Substitutions in a nanobody designed against the protease Prp

The target is the ribosomal processing cysteine protease Prp from Bacillota.

Target sequence: MTRSKFFIRQGILVGFELRGHSGFGCFGRDIVCAAVSSAALMTANTITEIMGVPADIQEREGFLRVILTDSQANRCRDVLEGFRLHLAEMQKQYPHNIKVIYGGVTNA

Starting nanobody, numbered sequentially along the chain: QVQLQESGGGLVQPGGSLRLSCAASGRISGRYSMSWFRQAPGKEREFVAVARWSDGSTFYADSVQGRFTVSRDDAKNTVYLQMNSLKPEDTAVYYCAILERRGFVGYYTYWGQGTQVTVSA

Predicted complex (target, then binder):
């Protein structure tokens, strides 16, 4: 199961975190894990490489976390909401493969 | 370990030009992109330009497009920012940064100390 958490501060999306139990790299035929990972990487790299936003990123096997300041989050609103919506719709179709939750930023 | 040192800042009149340099020292790979940011008083640091390692492309913030040019000298491990048609709103401390891809995601790992650019009559 792929676990995602979207960080909300004062009603605004400010980032996200992804975790996978078998590792973020997804083995075998886990199509849902692969789709989530691909969308997350595209989202993160759009933020850093296309929009030039120096987000706070932690990346390791089975884990990705992206945290933005309030100003950065406001600038990145469209791409973050697009990613959130994408995963929320995937959870409806694959409720046993992905979990989407919302909350505040926690220290890692 | 990478260290970045900016230079070339100064005082210039509106419409003038400056060329900033950022020399990188330490271990350099072809997986680094070199970027310019700036921070005006009371504002957050903002992106200005990048010279990408992957395909050699450049990219500019809308506010500087057509006026600023970023380039690299790989022999000197140095990135340049040619700033033309300078305006008072370009007044800021300019920072060099390394965009590094250590895995699948690019992120900014090293920052320079900054160089002041002041545009005033």
């Amino acid at each position: 199961m792929t676990r995602s958490k979207f960080f909300i501060r004062q009603g605004i999306l400010v980032g996200f975190e992804l975790r996978g139990h078998s590792g973020f790299g997804c083995f075998g035929r886990d199509i849902v894990c692969a789709a989530v990972s691909s969308a997350a990487l595209m989202t993160a790299n759009t933020i850093t490489e296309i929009m030039g936003v120096p987000a706070d990123i932690q990346e390791r096997e089975g884990f990705l976390r992206v945290i933005l300041t309030d100003s950065q989050a406001n600038r990145c609103r469209d791409v973050l909401e697009g990613f959130r919506l994408h995963l929320a719709e995937m959870q409806k179709q694959y409720p046993h493969n992905i979990k989407v939750i919302y909350g505040g930023v926690t220290n890692a | 370990q990478v260290q970045l040192q900016e230079s070339g800042g100064g005082l210039v009149q509106p419409g003038g030009s400056l060329r900033l340099s950022c020399a990188a020292s330490g271990r350099i790979s072809g997986r680094y992109s070199m970027s310019w940011f700036r921070q005006a008083p009371g504002k957050e640091r903002e992106f200005v330009a990048v010279a990408r390692w992957s395909d050699g492309s450049t990219f500019y913030a809308d506010s500087v497009q057509g006026r600023f040019t970023v380039s690299r000298d790989d022999a000197k491990n140095t990135v340049y920012l040619q700033m033309n048609s300078l305006k008072p709103e370009d007044t800021a401390v300019y920072y060099c940064a390394i965009l590094e891809r250590r895995g699948f995601v690019g992120y900014y790992t090293y920052w320079g100390q900054g160089t002041q650019v002041t545009v005033s009559a």

All structures and outcomes here are computed predictions, and none has been measured in a binding experiment.

Round 1 makes two substitutions in the nanobody's CDR3, L99N and V105I. In the starting design, which serves as the reference, Leu99 rests against target Glu49. Val105 sits among target Ala44, Ile57, Glu59 and Leu64, with a backbone hydrogen bond to Glu59. The variant ranks far worse, and the model cannot place it reliably on the target. Lost nonpolar surface at position 99 or crowding at 105 could be responsible, but this round cannot separate them.

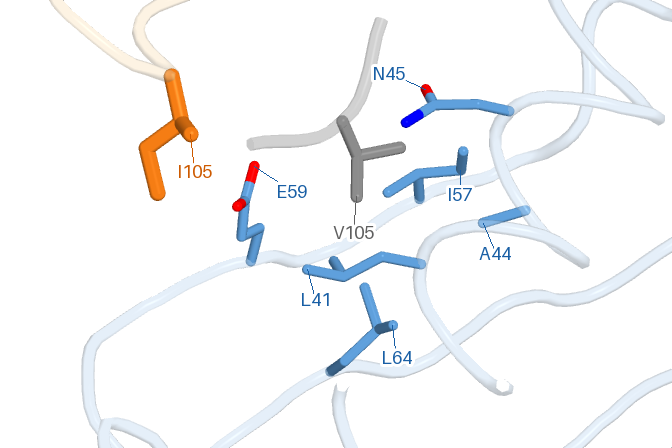
V105I overlaid on the reference pose near target Ala44, Ile57, Glu59 and Leu64, with the old side chain gray, the new one orange and target residues blue. Throughout, dashed lines are the polar contacts of just the one model drawn; only those that persist from model to model count as bonds in the text.

Round 2 introduces V105P alone, replacing the valine that lies between the target's helix at Ala44 and its strand at Ile57 and Glu59. The substitution is predicted to destabilize the complex severely, and no dependable binding mode emerges. Proline lacks an amide hydrogen and restricts the backbone, so it probably disturbs both the pairing with Glu59 and the fit of the side chain.

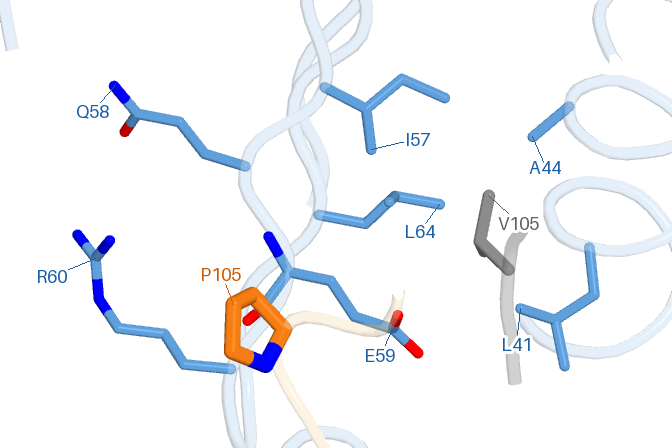
V105P overlaid on the reference pose near target Ala44, Ile57, Glu59 and Leu64.

In round 3, L99I exchanges the leucine touching target Glu49 for its isomer. The design ranks far worse, and its placement is uncertain. Size and hydrophobicity are preserved, which points to shape: isoleucine branches closer to the backbone and may fit poorly at the base of CDR3.

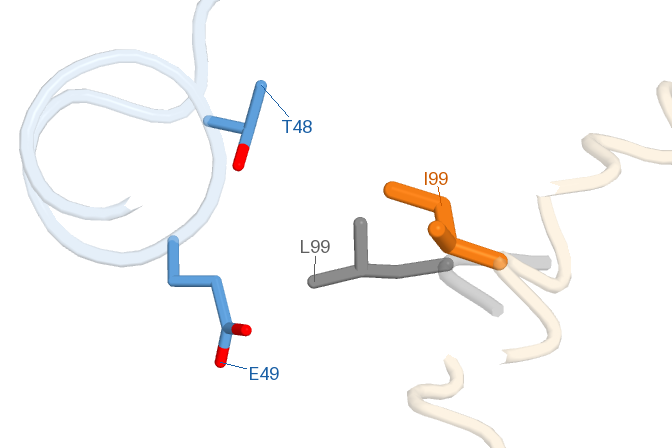
L99I overlaid on the reference pose beside target Thr48 and Glu49.

Round 4 combines R101Y and Y107F in CDR3. Arg101 forms a salt bridge with target Glu49, and Tyr107 lies against target Ile57. The pair ranks worse and is dropped. Tyr101 touches Glu49 and hydrogen bonds to it, as binder Ser33 now also does, while Phe107 contacts Ile57 and Glu59. Binder Phe104 and Val105 lose their backbone hydrogen bonds to Glu59. Giving up a charge pair is a plausible cost, although neither substitution is tested separately.

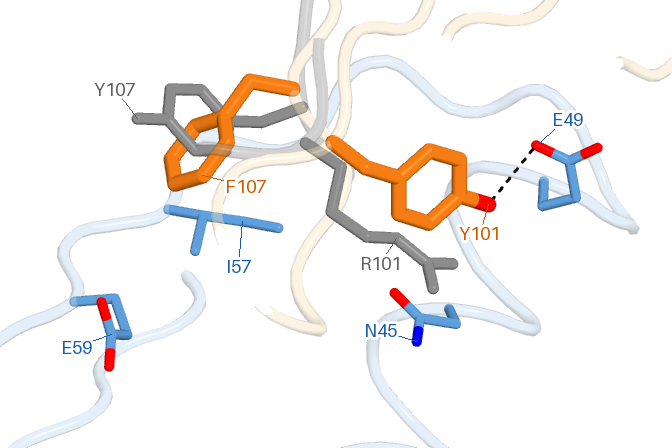
R101Y and Y107F with target Asn45, Glu49, Ile57 and Glu59.

Round 5 tests G106S at a CDR3 glycine whose backbone hydrogen bonds to Asn45 and Thr48 on the target helix. This design ranks better and becomes the reference. Ser106 retains those bonds, and it now touches Glu49 and hydrogen bonds to it. A small hydroxyl side chain appears well suited to reaching the carboxylate without displacing the loop from the helix. The gain comes even though binder Phe104 and Val105 lose their backbone bonds to Glu59 and Val105 loses contact with Ala44.

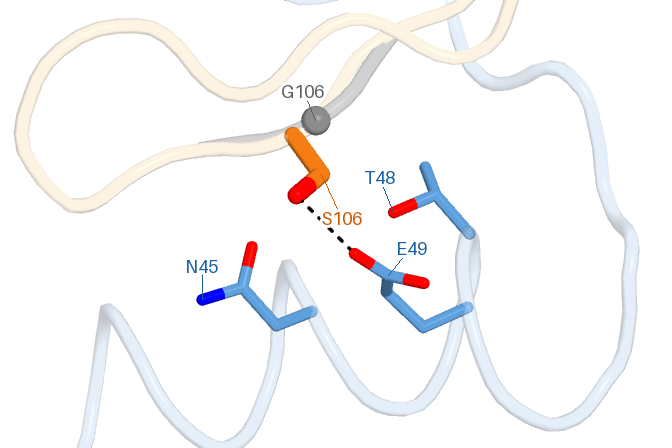
G106S with target Asn45, Thr48 and Glu49.

Round 6 moves to CDR2 with R52W, where the arginine donates a hydrogen bond to the backbone of target Glu49. A large destabilization of the complex is predicted, and the model finds no convincing arrangement of the chains. The rigid, neutral indole probably cannot reproduce the reach or positive charge of arginine beside this acidic residue.

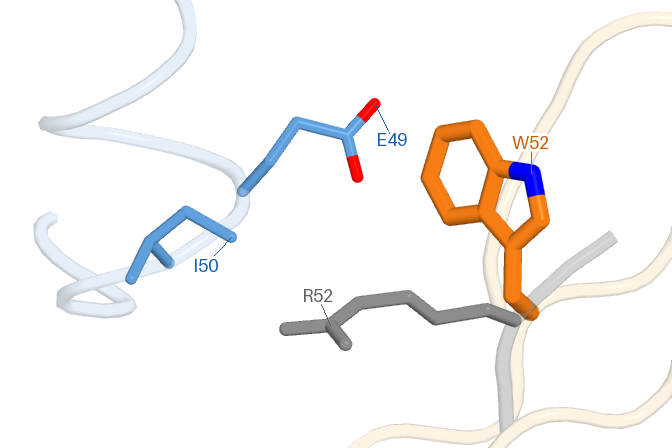
R52W overlaid on the reference pose beside target Glu49 and Ile50.

Also in CDR2, Phe59 only grazes target Ile50, and round 7 replaces it through F59L. The variant ranks better, so the reference now carries G106S and F59L. Leu59 makes firm contact with Ile50. Its smaller, more flexible side chain likely settles against the branched isoleucine more readily than a flat ring does.

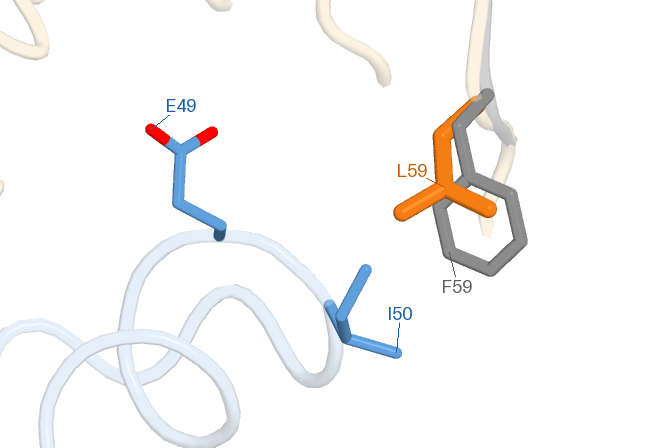
F59L with target Glu49 and Ile50.

Round 8 applies S106I to the serine that binds target Asn45 and Thr48 through its backbone and hydrogen bonds to Glu49. The result ranks far worse than the reference. Ile106 keeps the backbone bonds and presses against Asn45 and Glu49, but the hydrogen bond to Glu49 disappears, as does the salt bridge from binder Arg101. The backbone bonds from Phe104 and Val105 to target Glu59 return without rescuing the design. A bulky nonpolar group seems to interfere with the polar contacts around Glu49.

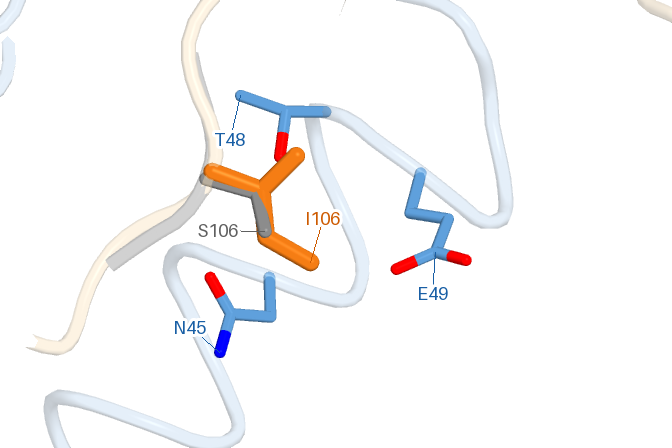
S106I with target Asn45, Thr48 and Glu49.

Round 9 examines L99N on its own, removing the leucine that leans on target Glu49. The model predicts a strongly destabilized complex and gives no trustworthy pose. Asparagine resembles leucine in outline but is polar, so together with L99I this suggests that the position needs both leucine's shape and its nonpolar surface. L99N could thus account for the round 1 result, leaving the effect of V105I unknown.

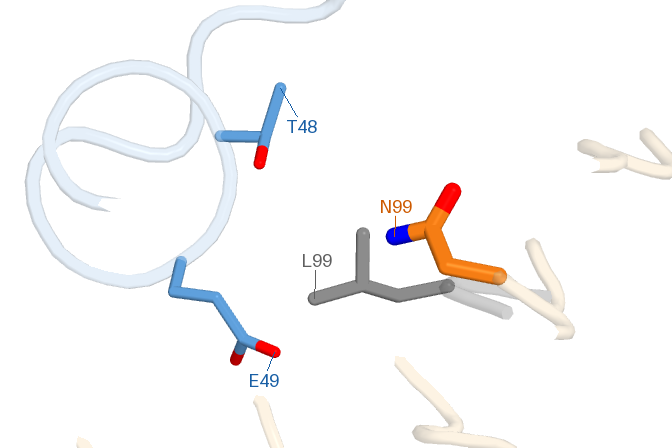
L99N overlaid on the reference pose beside target Thr48 and Glu49.

Round 10 places two arginines in CDR3 with G103R and Y107R. Gly103 has no persistent target contact, whereas Tyr107 touches target Ile57. The combination ranks better, and both substitutions join the reference. Arg103 lies along target Glu59 and Arg60 and forms a salt bridge with Glu59, while Arg107 maintains the contact with Ile57. Elsewhere, binder Arg101 gains a hydrogen bond to Asn45, Phe104 recovers its backbone bond to Glu59, and Val105 meets Ala44 again. The new charge pair is an attractive explanation, but the gain cannot be assigned to either arginine alone.

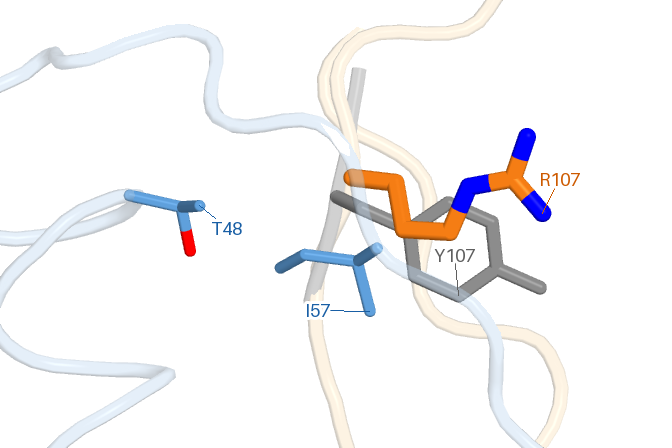
Y107R with target Thr48 and Ile57.

In round 11, the substitution is Y108H. This CDR3 tyrosine hydrogen bonds to the backbone of target Thr48 and covers Thr48, Val53 and Pro54, where the helix gives way to a loop. With histidine, the design ranks far worse. His108 retains only the Pro54 contact, and the nanobody shifts. Binder Arg52 loses a salt bridge that it makes with Glu49 in the reference, Leu59 leaves Ile50, and Leu99 leaves Glu49. The shorter ring probably cannot span the nonpolar patch and reach the backbone, suggesting that Tyr108 helps position the whole binder.

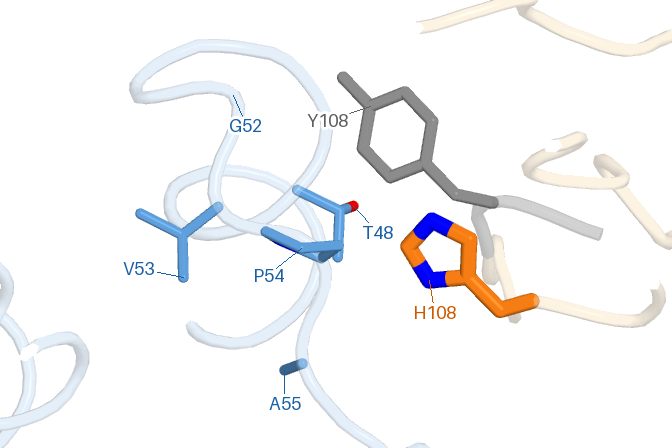
Y108H with target Thr48, Gly52, Val53 and Pro54.

Round 12 tests S106K, again at the serine bonded to target Asn45, Thr48 and Glu49. It is predicted to destabilize the complex greatly. Lys106 forms a salt bridge with Glu49, but the pose shifts and the backbone bonds to Asn45 and Thr48 are lost. So are the Arg52 salt bridge, the contact of Val105 with Ala44, and a hydrogen bond from framework Glu44 to target Ser71. As with isoleucine, the side chain appears too large for this position, even though its charge is complementary.

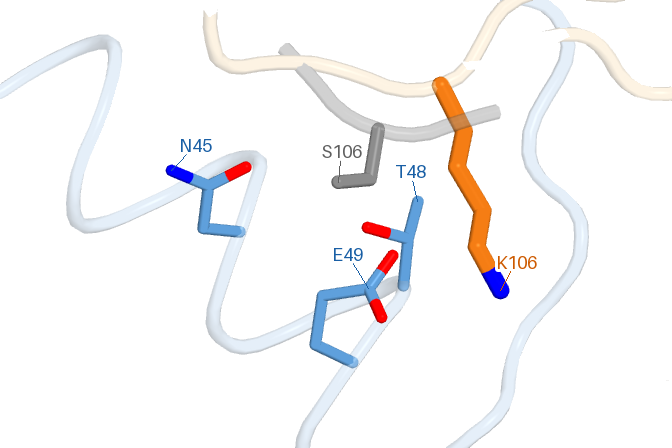
S106K with target Asn45, Thr48 and Glu49.

Round 13 pairs R103K with Y108N. Arg103 contacts target Glu59 and Arg60, forming a salt bridge with the former, and Tyr108 engages Thr48, Val53 and Pro54. This variant ranks far worse. It adopts a different pose, in which Lys103 has no lasting target contact and Asn108 hydrogen bonds to the backbone of Glu59. Losing the tyrosine is a likely cause in light of Y108H, although a contribution from the lysine cannot be excluded.

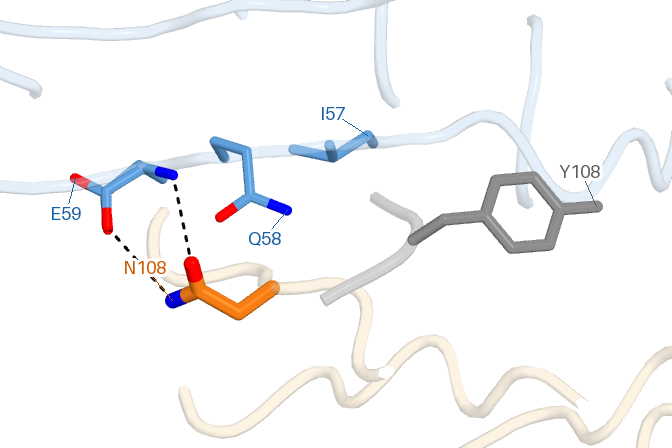
Y108N near target Ile57, Gln58 and Glu59, with the reference binder overlaid on the new pose.

Round 14 repeats L99I in the current reference, where Leu99 still adjoins target Glu49. Once again the ranking is far worse and the binding mode is unresolved. The substitutions accepted since round 3 do not appear to relax the shape requirement here, which the Glu49 contact alone does not explain.

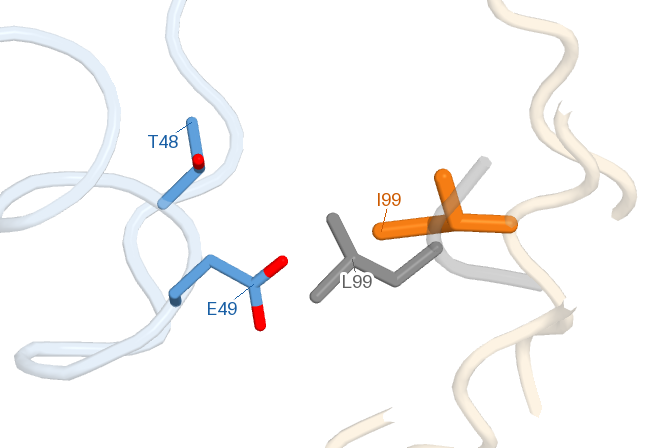
L99I overlaid on the reference pose beside target Thr48 and Glu49.

Round 15 introduces V105S at the valine surrounded by target Ala44, Ile57, Glu59 and Leu64. The predicted effect is a major destabilization, with no reliable placement of the nanobody. Serine can still form backbone hydrogen bonds, so the likely problem is a small polar side chain in a largely hydrophobic pocket. Taken with V105P, this suggests that the site needs nonpolar bulk on an unrestricted backbone.

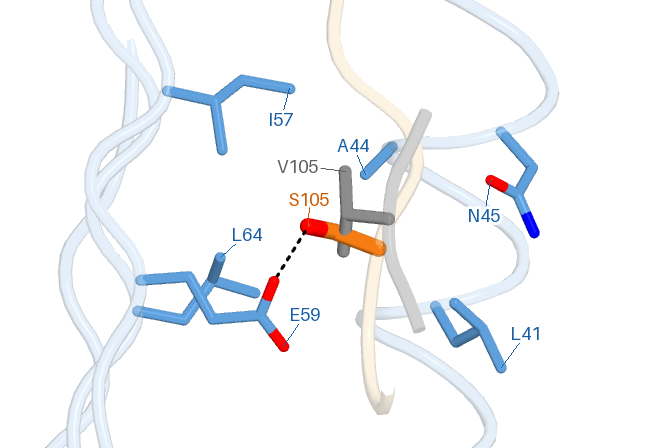
V105S with target Ala44, Ile57, Glu59 and Leu64.

Round 16 combines R52L and L99N. Both original residues meet target Glu49, Arg52 through a salt bridge and a hydrogen bond to its backbone, and Leu99 through side-chain packing. The design ranks far worse, and the model does not settle on a pose. Leucine cannot supply the polar bonds of arginine, but L99N alone already has this outcome, so the cost of R52L is undetermined.

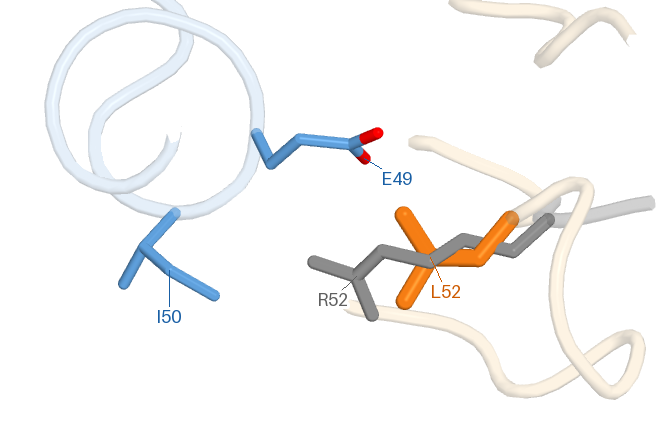
R52L overlaid on the reference pose beside target Glu49 and Ile50.

The best design overall is the round 10 variant, carrying F59L, G103R, G106S and Y107R. It ranks far better than the starting nanobody, and its interface is predicted with confidence.

Final sequence: QVQLQESGGGLVQPGGSLRLSCAASGRISGRYSMSWFRQAPGKEREFVAVARWSDGSTLYADSVQGRFTVSRDDAKNTVYLQMNSLKPEDTAVYYCAILERRRFVSRYTYWGQGTQVTVSA

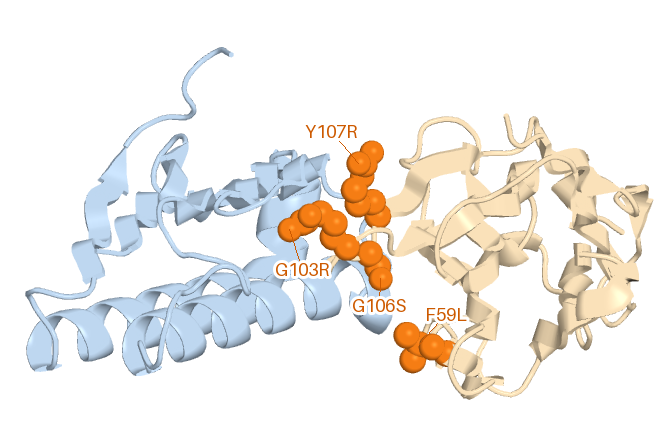
The final complex, with the target pale blue, the binder pale orange and the side chains that differ from the start as orange spheres.

The predictions favor a binder that surrounds target Glu49 with Arg52 and Arg101 for charge pairing, a small hydrogen-bonding serine at 106, and leucine at 99. Along the same helix, the backbones of binder Phe104 and Ser106 bond to Asn45, and Ser106 also bonds to Thr48. The favored nonpolar contacts are Val105 in the pocket lined by target Ala44, Ile57 and Leu64, Leu59 against Ile50, and Tyr108 across Val53 and Pro54 with a hydrogen bond to the Thr48 backbone. Arginines at 103 and 107, facing target Glu59 and Ile57 respectively, are supported as a pair. The contact of Phe104 with target Leu41 and those of framework Phe37, Glu44, Phe47 and Trp111 are present in the final model, but these positions remain untested.

The predictions argue against large side chains at 106, isoleucine or asparagine at 99, proline or serine at 105, tryptophan at 52 and shorter replacements for Tyr108. An added salt bridge is not expected to help when it displaces CDR3 from the target helix.